Designing a minibinder against a Bacillota zinc-ribbon protein

The target is a zinc-ribbon domain-containing protein from Bacillota, possibly one domain of a longer chain. Its site consists mostly of loops, which offer hydrophobic side chains and exposed backbone.

Target sequence: MICLNCGCKLDLGVKFCPHCGKETPLNNENNIGKITIVREKKMLGFAIPFDAYIDDTKLGTLSNNSSLTTRSTLSMHEIKLVSTEKDVIENIELSEDKKEVTITIIPKMGLIFAKPYIKEIKYN

Starting 77-residue binder: NLEDEEYSEEEVKKVKKYSKIIEKAVKNGDYEVAKKYLKGKGVPAFILGDVVFWYILKKTGKPDKKLAKKIIKKLLQ

Modelled complex:
């Protein structure tokens, strides 16, 4: 995420820019949602990590049977899953009626390396 | 279908066994023995990804994607 006042790169979920002190969109309590990405346990692909990005900011790395969670705005977000092969890109939308989303992924067979596959997107 | 498939216990053991073959190739820089062995066993290309990453994780404790691609390239040339 980029600060709209000074242009510095911001960590996911911050309410105020640490460089200039301007508020981010996450400082609005009515605009707060949650994104969870869950990698289910599966031995096919078990050794291969998947990196997760939200709006071009790295959320973290998903190993076998793990999850990552962050706060986000109630808006459109781009989810990107990066492996050794082609990236997987999916858009989600959070709103007042659907403030939370859980994206469940599993490894699938790739050409050589297992690749991330989105099994389910569930809004709460 | 693919999302419901899982390695059997035997296949997991084979991944770990074949990772030891990769160790020898990396140690001496000579991939021809490993290539012939894995081809002779009929190891599918999609299993080689887990084989190579398991070797790397066991040796370094980290899933080095760059090294994994390098080793795969040598195994398939």
């Amino acid at each position: 995420m980029i600060c709209l006042n000074c242009g510095c790169k911001l960590d996911l979920g911050v309410k105020f820019c640490p460089h200039c002190g301007k508020e981010t969109p996450l400082n609005n309590e009515n605009n707060i949602g949650k994104i969870t990405i869950v990698r289910e346990k599966k031995m096919l692909g078990f050794a291969i990590p998947f990196d997760a990005y939200i709006d071009d900011t790295k959320l973290g790395t998903l190993s076998n049977n793990s999850s990552l969670t962050t706060r986000s705005t109630l808006s459109m977000h781009e989810i990107k899953l990066v492996s050794t092969e082609k990236d997987v890109i999916e858009n989600i939308e959070l709103s007042e009626d659907k403030k939370e989303v859980t994206i469940t992924i599993i490894p699938k067979m790739g050409l050589i390396f297992a690749k991330p596959y989105i099994k389910e997107i569930k809004y709460n | 279908n693919l999302e419901d498939e899982e390695y059997s216990e035997e296949e997991v053991k084979k991944v770990k066994k074949y990772s030891k073959i990769i160790e020898k190739a990396v140690k001496n820089g000579d991939y021809e023995v490993a290539k012939k062995y894995l081809k002779g066993k009929g190891v599918p290309a999609f299993i080689l990804g887990d084989v190579v990453f398991w070797y790397i994780l066991k040796k370094t404790g980290k899933p080095d994607k760059k090294l994994a691609k390098k080793i795969i390239k040598k195994l398939l040339q």

The site centers on target Lys42 to Pro49, Ser83 and Thr84, and Lys108 to Phe113. The binder meets it with its N-terminal loop, helices 1, 3 and 4, and the loop before helix 4. Both chains have a Phe46. All structures and binding effects here are computed predictions, not measurements.

The first trial is G49A, and the predicted interaction with the target suffers badly. Binder Gly49, in helix 3, makes a backbone-to-backbone hydrogen bond with target Ile112. With alanine there, no reliable binding arrangement emerges. The chains probably approach so closely that even a methyl group is hard to accommodate.

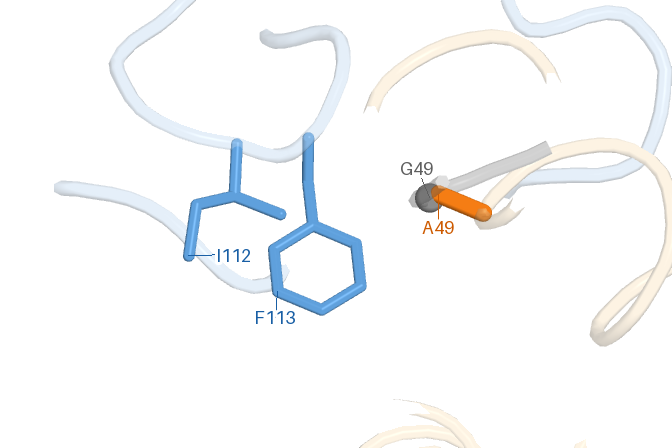
G49A beside target Ile112 and Phe113, with the old side chain in gray, the new one in orange and target residues in blue. The close-ups each come from a single predicted structure, whose polar contacts are dashed; a bond that most other predictions lack is treated as absent in the text.

In the computational screen, E6Q is predicted to weaken binding greatly. Glu6, in the binder's N-terminal loop, rests against target Lys42 and Met43 and hydrogen bonds to the backbone of Met43 and Leu44. The variant cannot be placed with confidence. Glutamine has nearly the same shape, so the charged carboxylate, a better acceptor for backbone NH groups, is likely what matters.

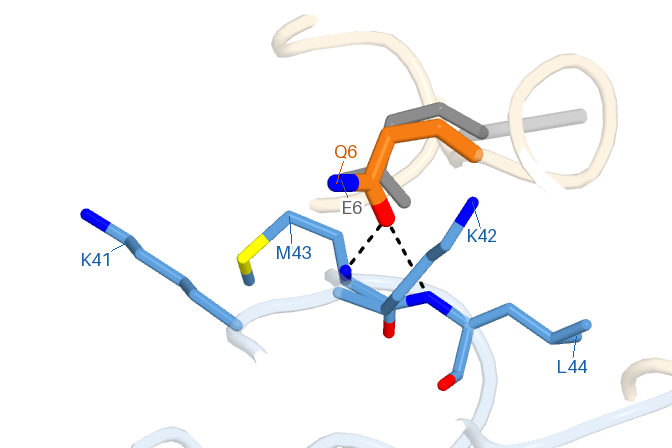
E6Q with target Lys41, Lys42, Met43 and Leu44.

Once P63W is introduced, the design becomes a much weaker binder in the prediction. Binder Pro63, in the loop before helix 4, touches target Pro49. Tryptophan keeps that contact and reaches target Ala47, which binder Asp50 now also leans on. These gains do not explain the result, though the loop may need proline's rigidity.

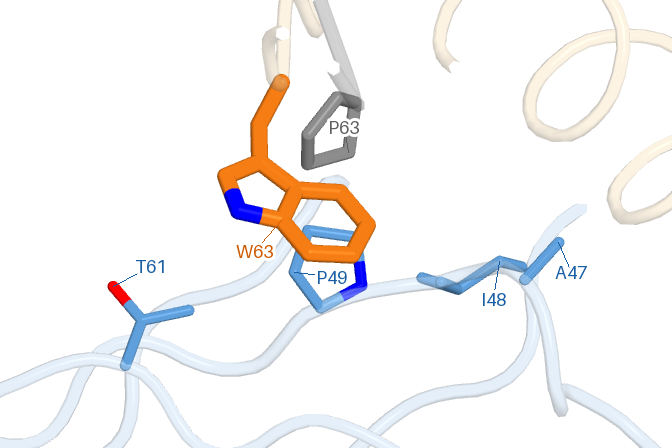
P63W near target Ala47, Ile48, Pro49 and Thr61.

For G49M, computed affinity falls relative to the current lead, still the starting design. Methionine reaches target Ile48, Thr84 and Phe113, but the backbone bond to Ile112 goes. Among other shifts, binder Phe53 and Ala68 lose contact with target Phe113. The new side chain seems to make its contacts at the expense of its neighbors and of the close backbone approach.

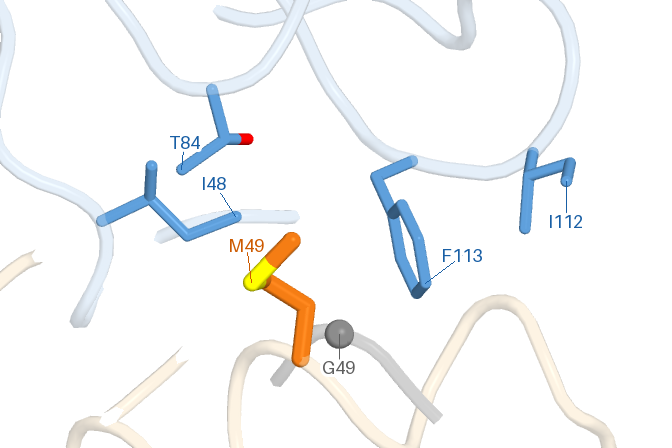
G49M among target Ile48, Thr84, Ile112 and Phe113.

Y7T is expected to weaken the complex severely. Tyr7, in the binder's N-terminal loop, lies against target Met43, Leu44 and Phe46, whereas threonine makes no lasting contact. Binder Val12 picks up target Phe46, but binder Glu6 loses its packing against Lys42 and Met43 and its hydrogen bond to Met43. Threonine is probably too short and polar to hold the loop on this greasy patch.

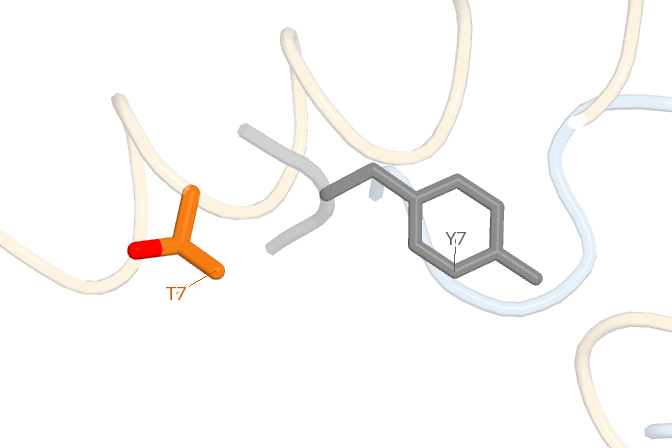
Y7T, with the old binder laid onto the new pose and no target residue near enough to draw.

The Y7L variant probably binds more strongly, according to the prediction. Leucine keeps target Met43 and Leu44, while target Phe46 gains a contact with binder Val12. Binder Glu5 trades its backbone hydrogen bond with target Lys42 for a salt bridge, and also bonds to the backbone of target Met109. A compact hydrophobic side chain may let the whole loop settle better. This variant becomes the current lead.

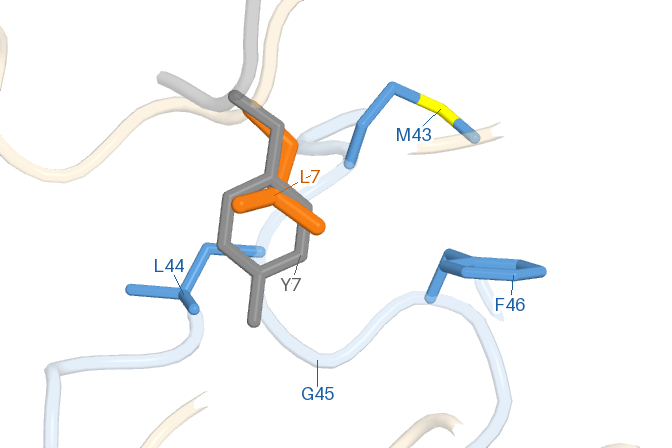
Y7L alongside target Met43, Leu44, Gly45 and Phe46.

With K65Q added to that lead, the modelled interaction suffers heavily. Binder Lys65, in helix 4, forms a salt bridge with target Asp51, bonds to the Val82 backbone and touches Ser83 and Thr84. Glutamine retains only the packing. Farther off, binder Glu5 loses target Met109, and binder Phe46 loses a backbone bond to target Leu111. Glutamine seems to give up lysine's polar interactions with little in return.

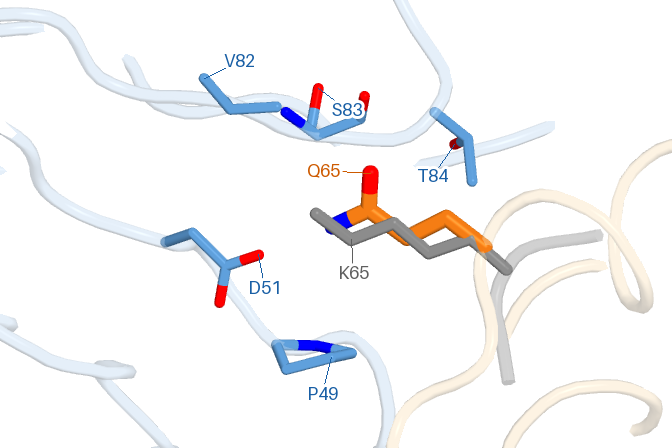
K65Q with target Pro49, Asp51, Val82, Ser83 and Thr84.

The screen predicts that F53L weakens binding sharply. From helix 3, binder Phe53 spans target Ala47, Ile48, Pro49, Thr84 and Phe113, linking the separate loops of the site. The leucine variant yields no convincing complex. Being hydrophobic is apparently insufficient here without the ring's reach and flat face.

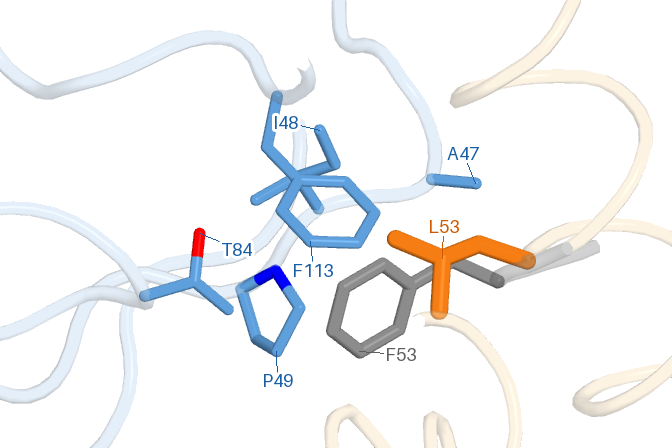
F53L amid target Ala47, Ile48, Pro49, Thr84 and Phe113.

With L57A in place, the design is modelled as a far weaker binder. In the current lead, Leu57 of helix 3 covers target Ala47, and with alanine the binding geometry becomes uncertain. That is a large cost for a modest contact, so leucine may also support the binder's own fold.

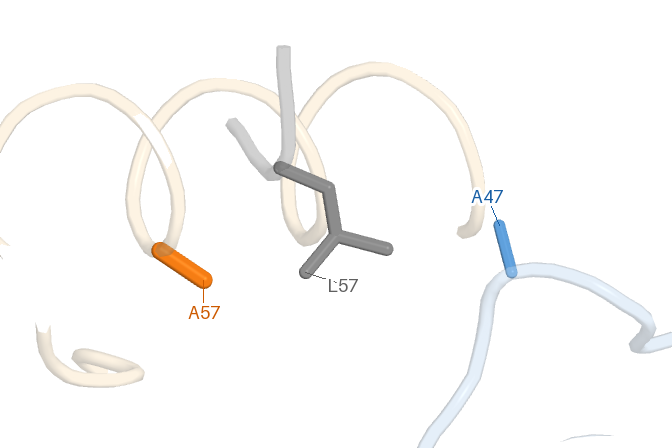
L57A near target Ala47, with the variant laid onto the earlier design's pose.

For I72T, predicted affinity drops far below the current lead's. Binder Ile72, in helix 4, sits against target Ile112 and Phe113, and the variant has no dependable placement. Threonine keeps the branched shape but is smaller and carries a hydroxyl, likely a poor match for these nonpolar partners.

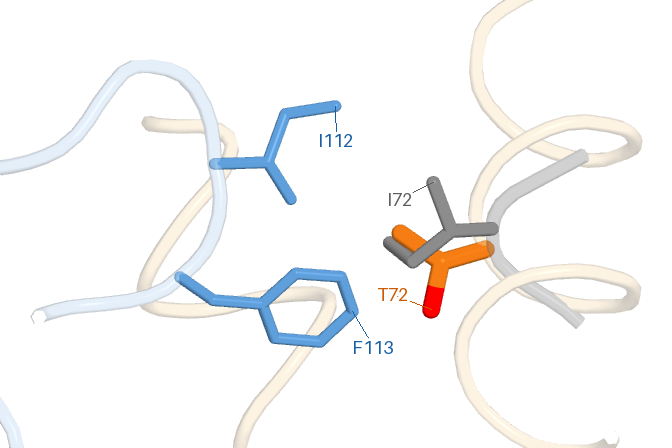
I72T by target Ile112 and Phe113, with the variant superimposed on the earlier design's pose.

P63K is expected to leave the complex much weaker. Where binder Pro63 meets target Pro49 in the current lead, the lysine variant gives no trustworthy arrangement to inspect. With both an aromatic and a flexible charged replacement faring poorly, proline's compact ring and constrained backbone look important.

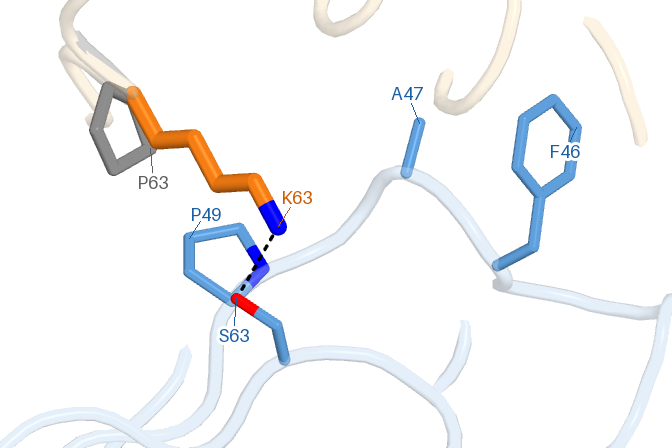
P63K near target Phe46, Ala47, Pro49 and Ser63.

The G49Y variant is predicted to bind far less strongly. Glycine's backbone bond to target Ile112 gives way to a complex too uncertain to interpret. Alanine, methionine and tyrosine all do worse, which suggests that this spot on helix 3 is best left without a side chain.

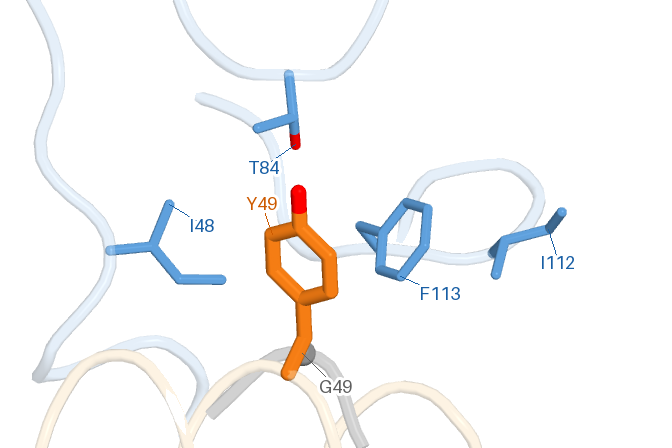
G49Y with target Ile48, Thr84, Ile112 and Phe113.

The computed interaction between the target and the L7F variant suffers greatly. Phenylalanine keeps leucine's contacts with target Met43 and Leu44 and reaches target Phe46, as tyrosine does. However, binder Glu5 loses its salt bridge to Lys42 and its bond to Met109, and binder Lys16 parts from target Phe46. An aromatic ring here may hold the loop in a position less suited to its neighbors.

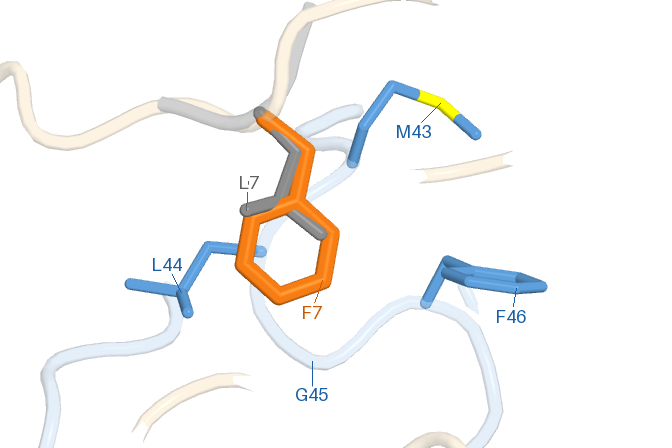
L7F beside target Met43, Leu44, Gly45 and Phe46.

In the screen, E5I is predicted to weaken binding by a wide margin. Binder Glu5, in the N-terminal loop, pairs with target Lys42 and both touches Met109 and bonds to its backbone. The variant finds no well-defined binding mode, plausibly because isoleucine offers neither a charge nor a side-chain hydrogen bond.

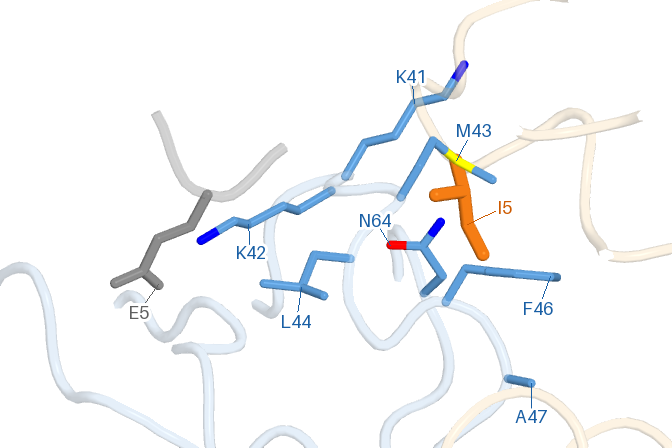
E5I laid onto the earlier design's pose, near target residues including Lys42, Met43 and Leu44.

Once F46Y is introduced, the design becomes a weaker binder by prediction. Binder Phe46, in helix 3, contacts target Leu44 and Met109 and shares a backbone hydrogen bond with Leu111. Tyrosine keeps only Met109. Binder Gly49 also loses its bond to target Ile112, and binder Leu57 leaves Ala47. Accommodating the hydroxyl may shift the helix out of register.

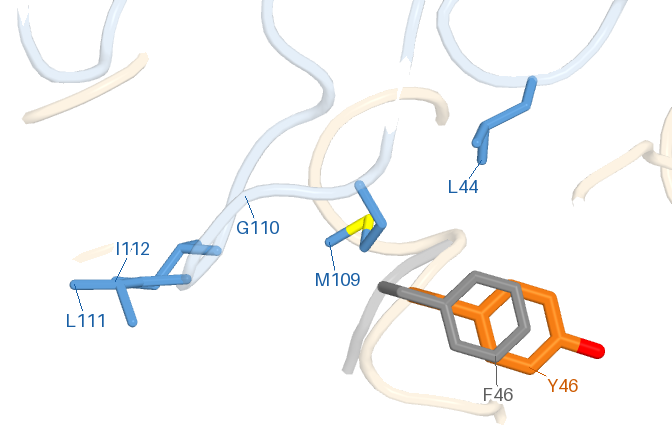
Binder F46Y with target Leu44 and Met109 through Ile112.

For K65I, computed affinity rises relative to the current lead. Isoleucine gives up lysine's bonds to target Asp51 and Val82, keeps Ser83 and Thr84, and adds Pro49. The salt bridge is therefore dispensable. Glutamine loses it too, but isoleucine presumably compensates with nonpolar packing against the proline ring. K65I joins Y7L in the current lead.

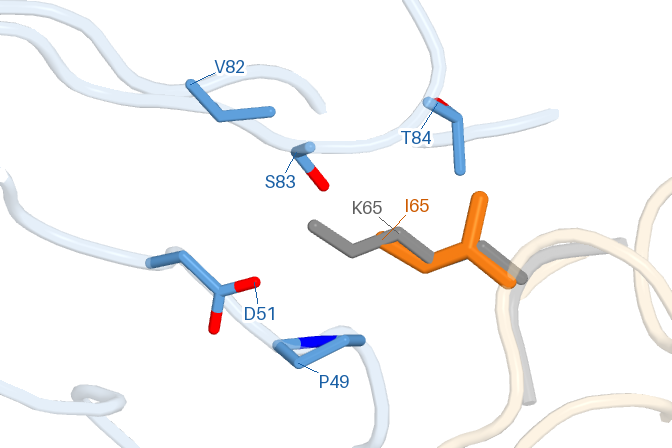
K65I among target Pro49, Asp51, Val82, Ser83 and Thr84.

F46W is expected to weaken this new complex considerably. Tryptophan still touches target Leu44 and Met109, but the backbone bond to Leu111 disappears, as does the one from binder Gly49 to target Ile112. Binder Val12 and Lys16 also lose target Phe46, while binder Leu2 gains target Tyr117. As with tyrosine, extra bulk seems to disrupt the backbone pairing.

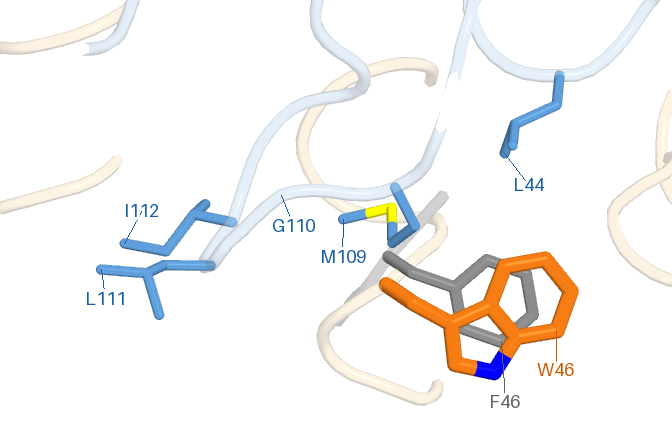
Binder F46W beside target Leu44 and Met109 through Ile112.

The F53Y variant probably binds much less strongly, going by the prediction. The ring stays on target Ala47, Ile48 and Pro49 but loses Thr84 and Phe113, and binder Phe46 loses its backbone bond to target Leu111. This largely nonpolar pocket likely has no comfortable place for a hydroxyl.

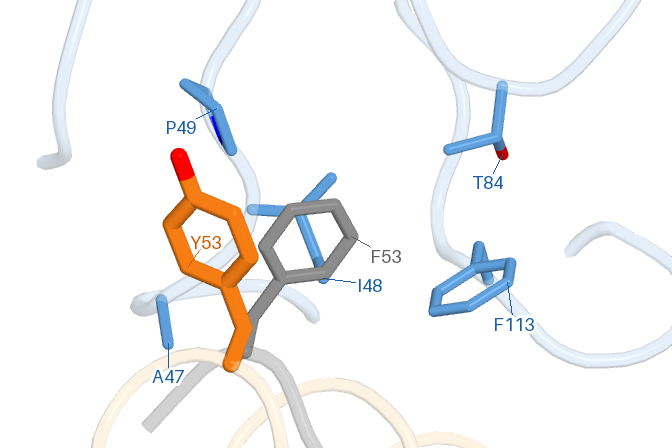
F53Y with target Ala47, Ile48, Pro49, Thr84 and Phe113.

The best design overall carries Y7L and K65I. It is predicted to bind far better than the start, with a confidently modelled interface.

Final sequence: NLEDEELSEEEVKKVKKYSKIIEKAVKNGDYEVAKKYLKGKGVPAFILGDVVFWYILKKTGKPDIKLAKKIIKKLLQ

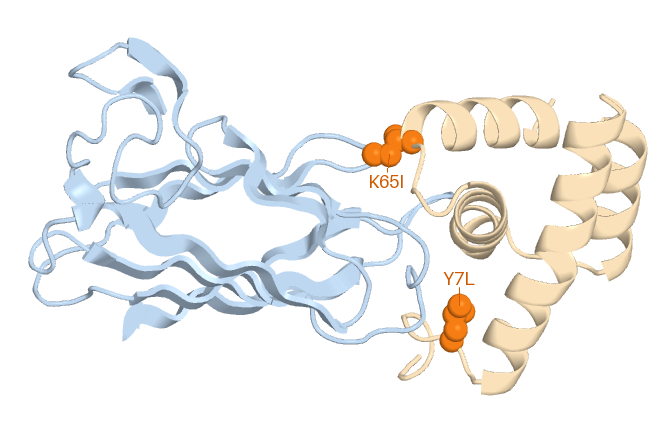
The final complex, with the target in pale blue, the binder in pale orange and the Y7L and K65I side chains as orange spheres.

For this target, the predictions favor closely fitted hydrophobic side chains around hydrogen bonds to the loop backbones. In binder helix 3, that means Phe46 and Gly49 pairing with target Leu111 and Ile112, Phe53 bridging the loops, and Leu57 over target Ala47. Beyond it, they favor binder Pro63 and a nonpolar Ile65 against target Pro49, and binder Ile72 on target Ile112 and Phe113. The binder's N-terminal loop does best with glutamates at 5 and 6 and leucine at 7. Binder Asp50 and Lys69 also bond to target backbone, though no trial tests them.

The predictions argue against a side chain at binder position 49, enlarging the rings at 46 or 53, shrinking 53 or 57, replacing Pro63, and removing the charge at 5 or 6. They also disfavor threonine at 7 or 72, an aromatic ring at 7, and glutamine at 65. Extra contact from a bigger side chain tends to be a poor trade when it costs a hydrogen bond to the target's backbone.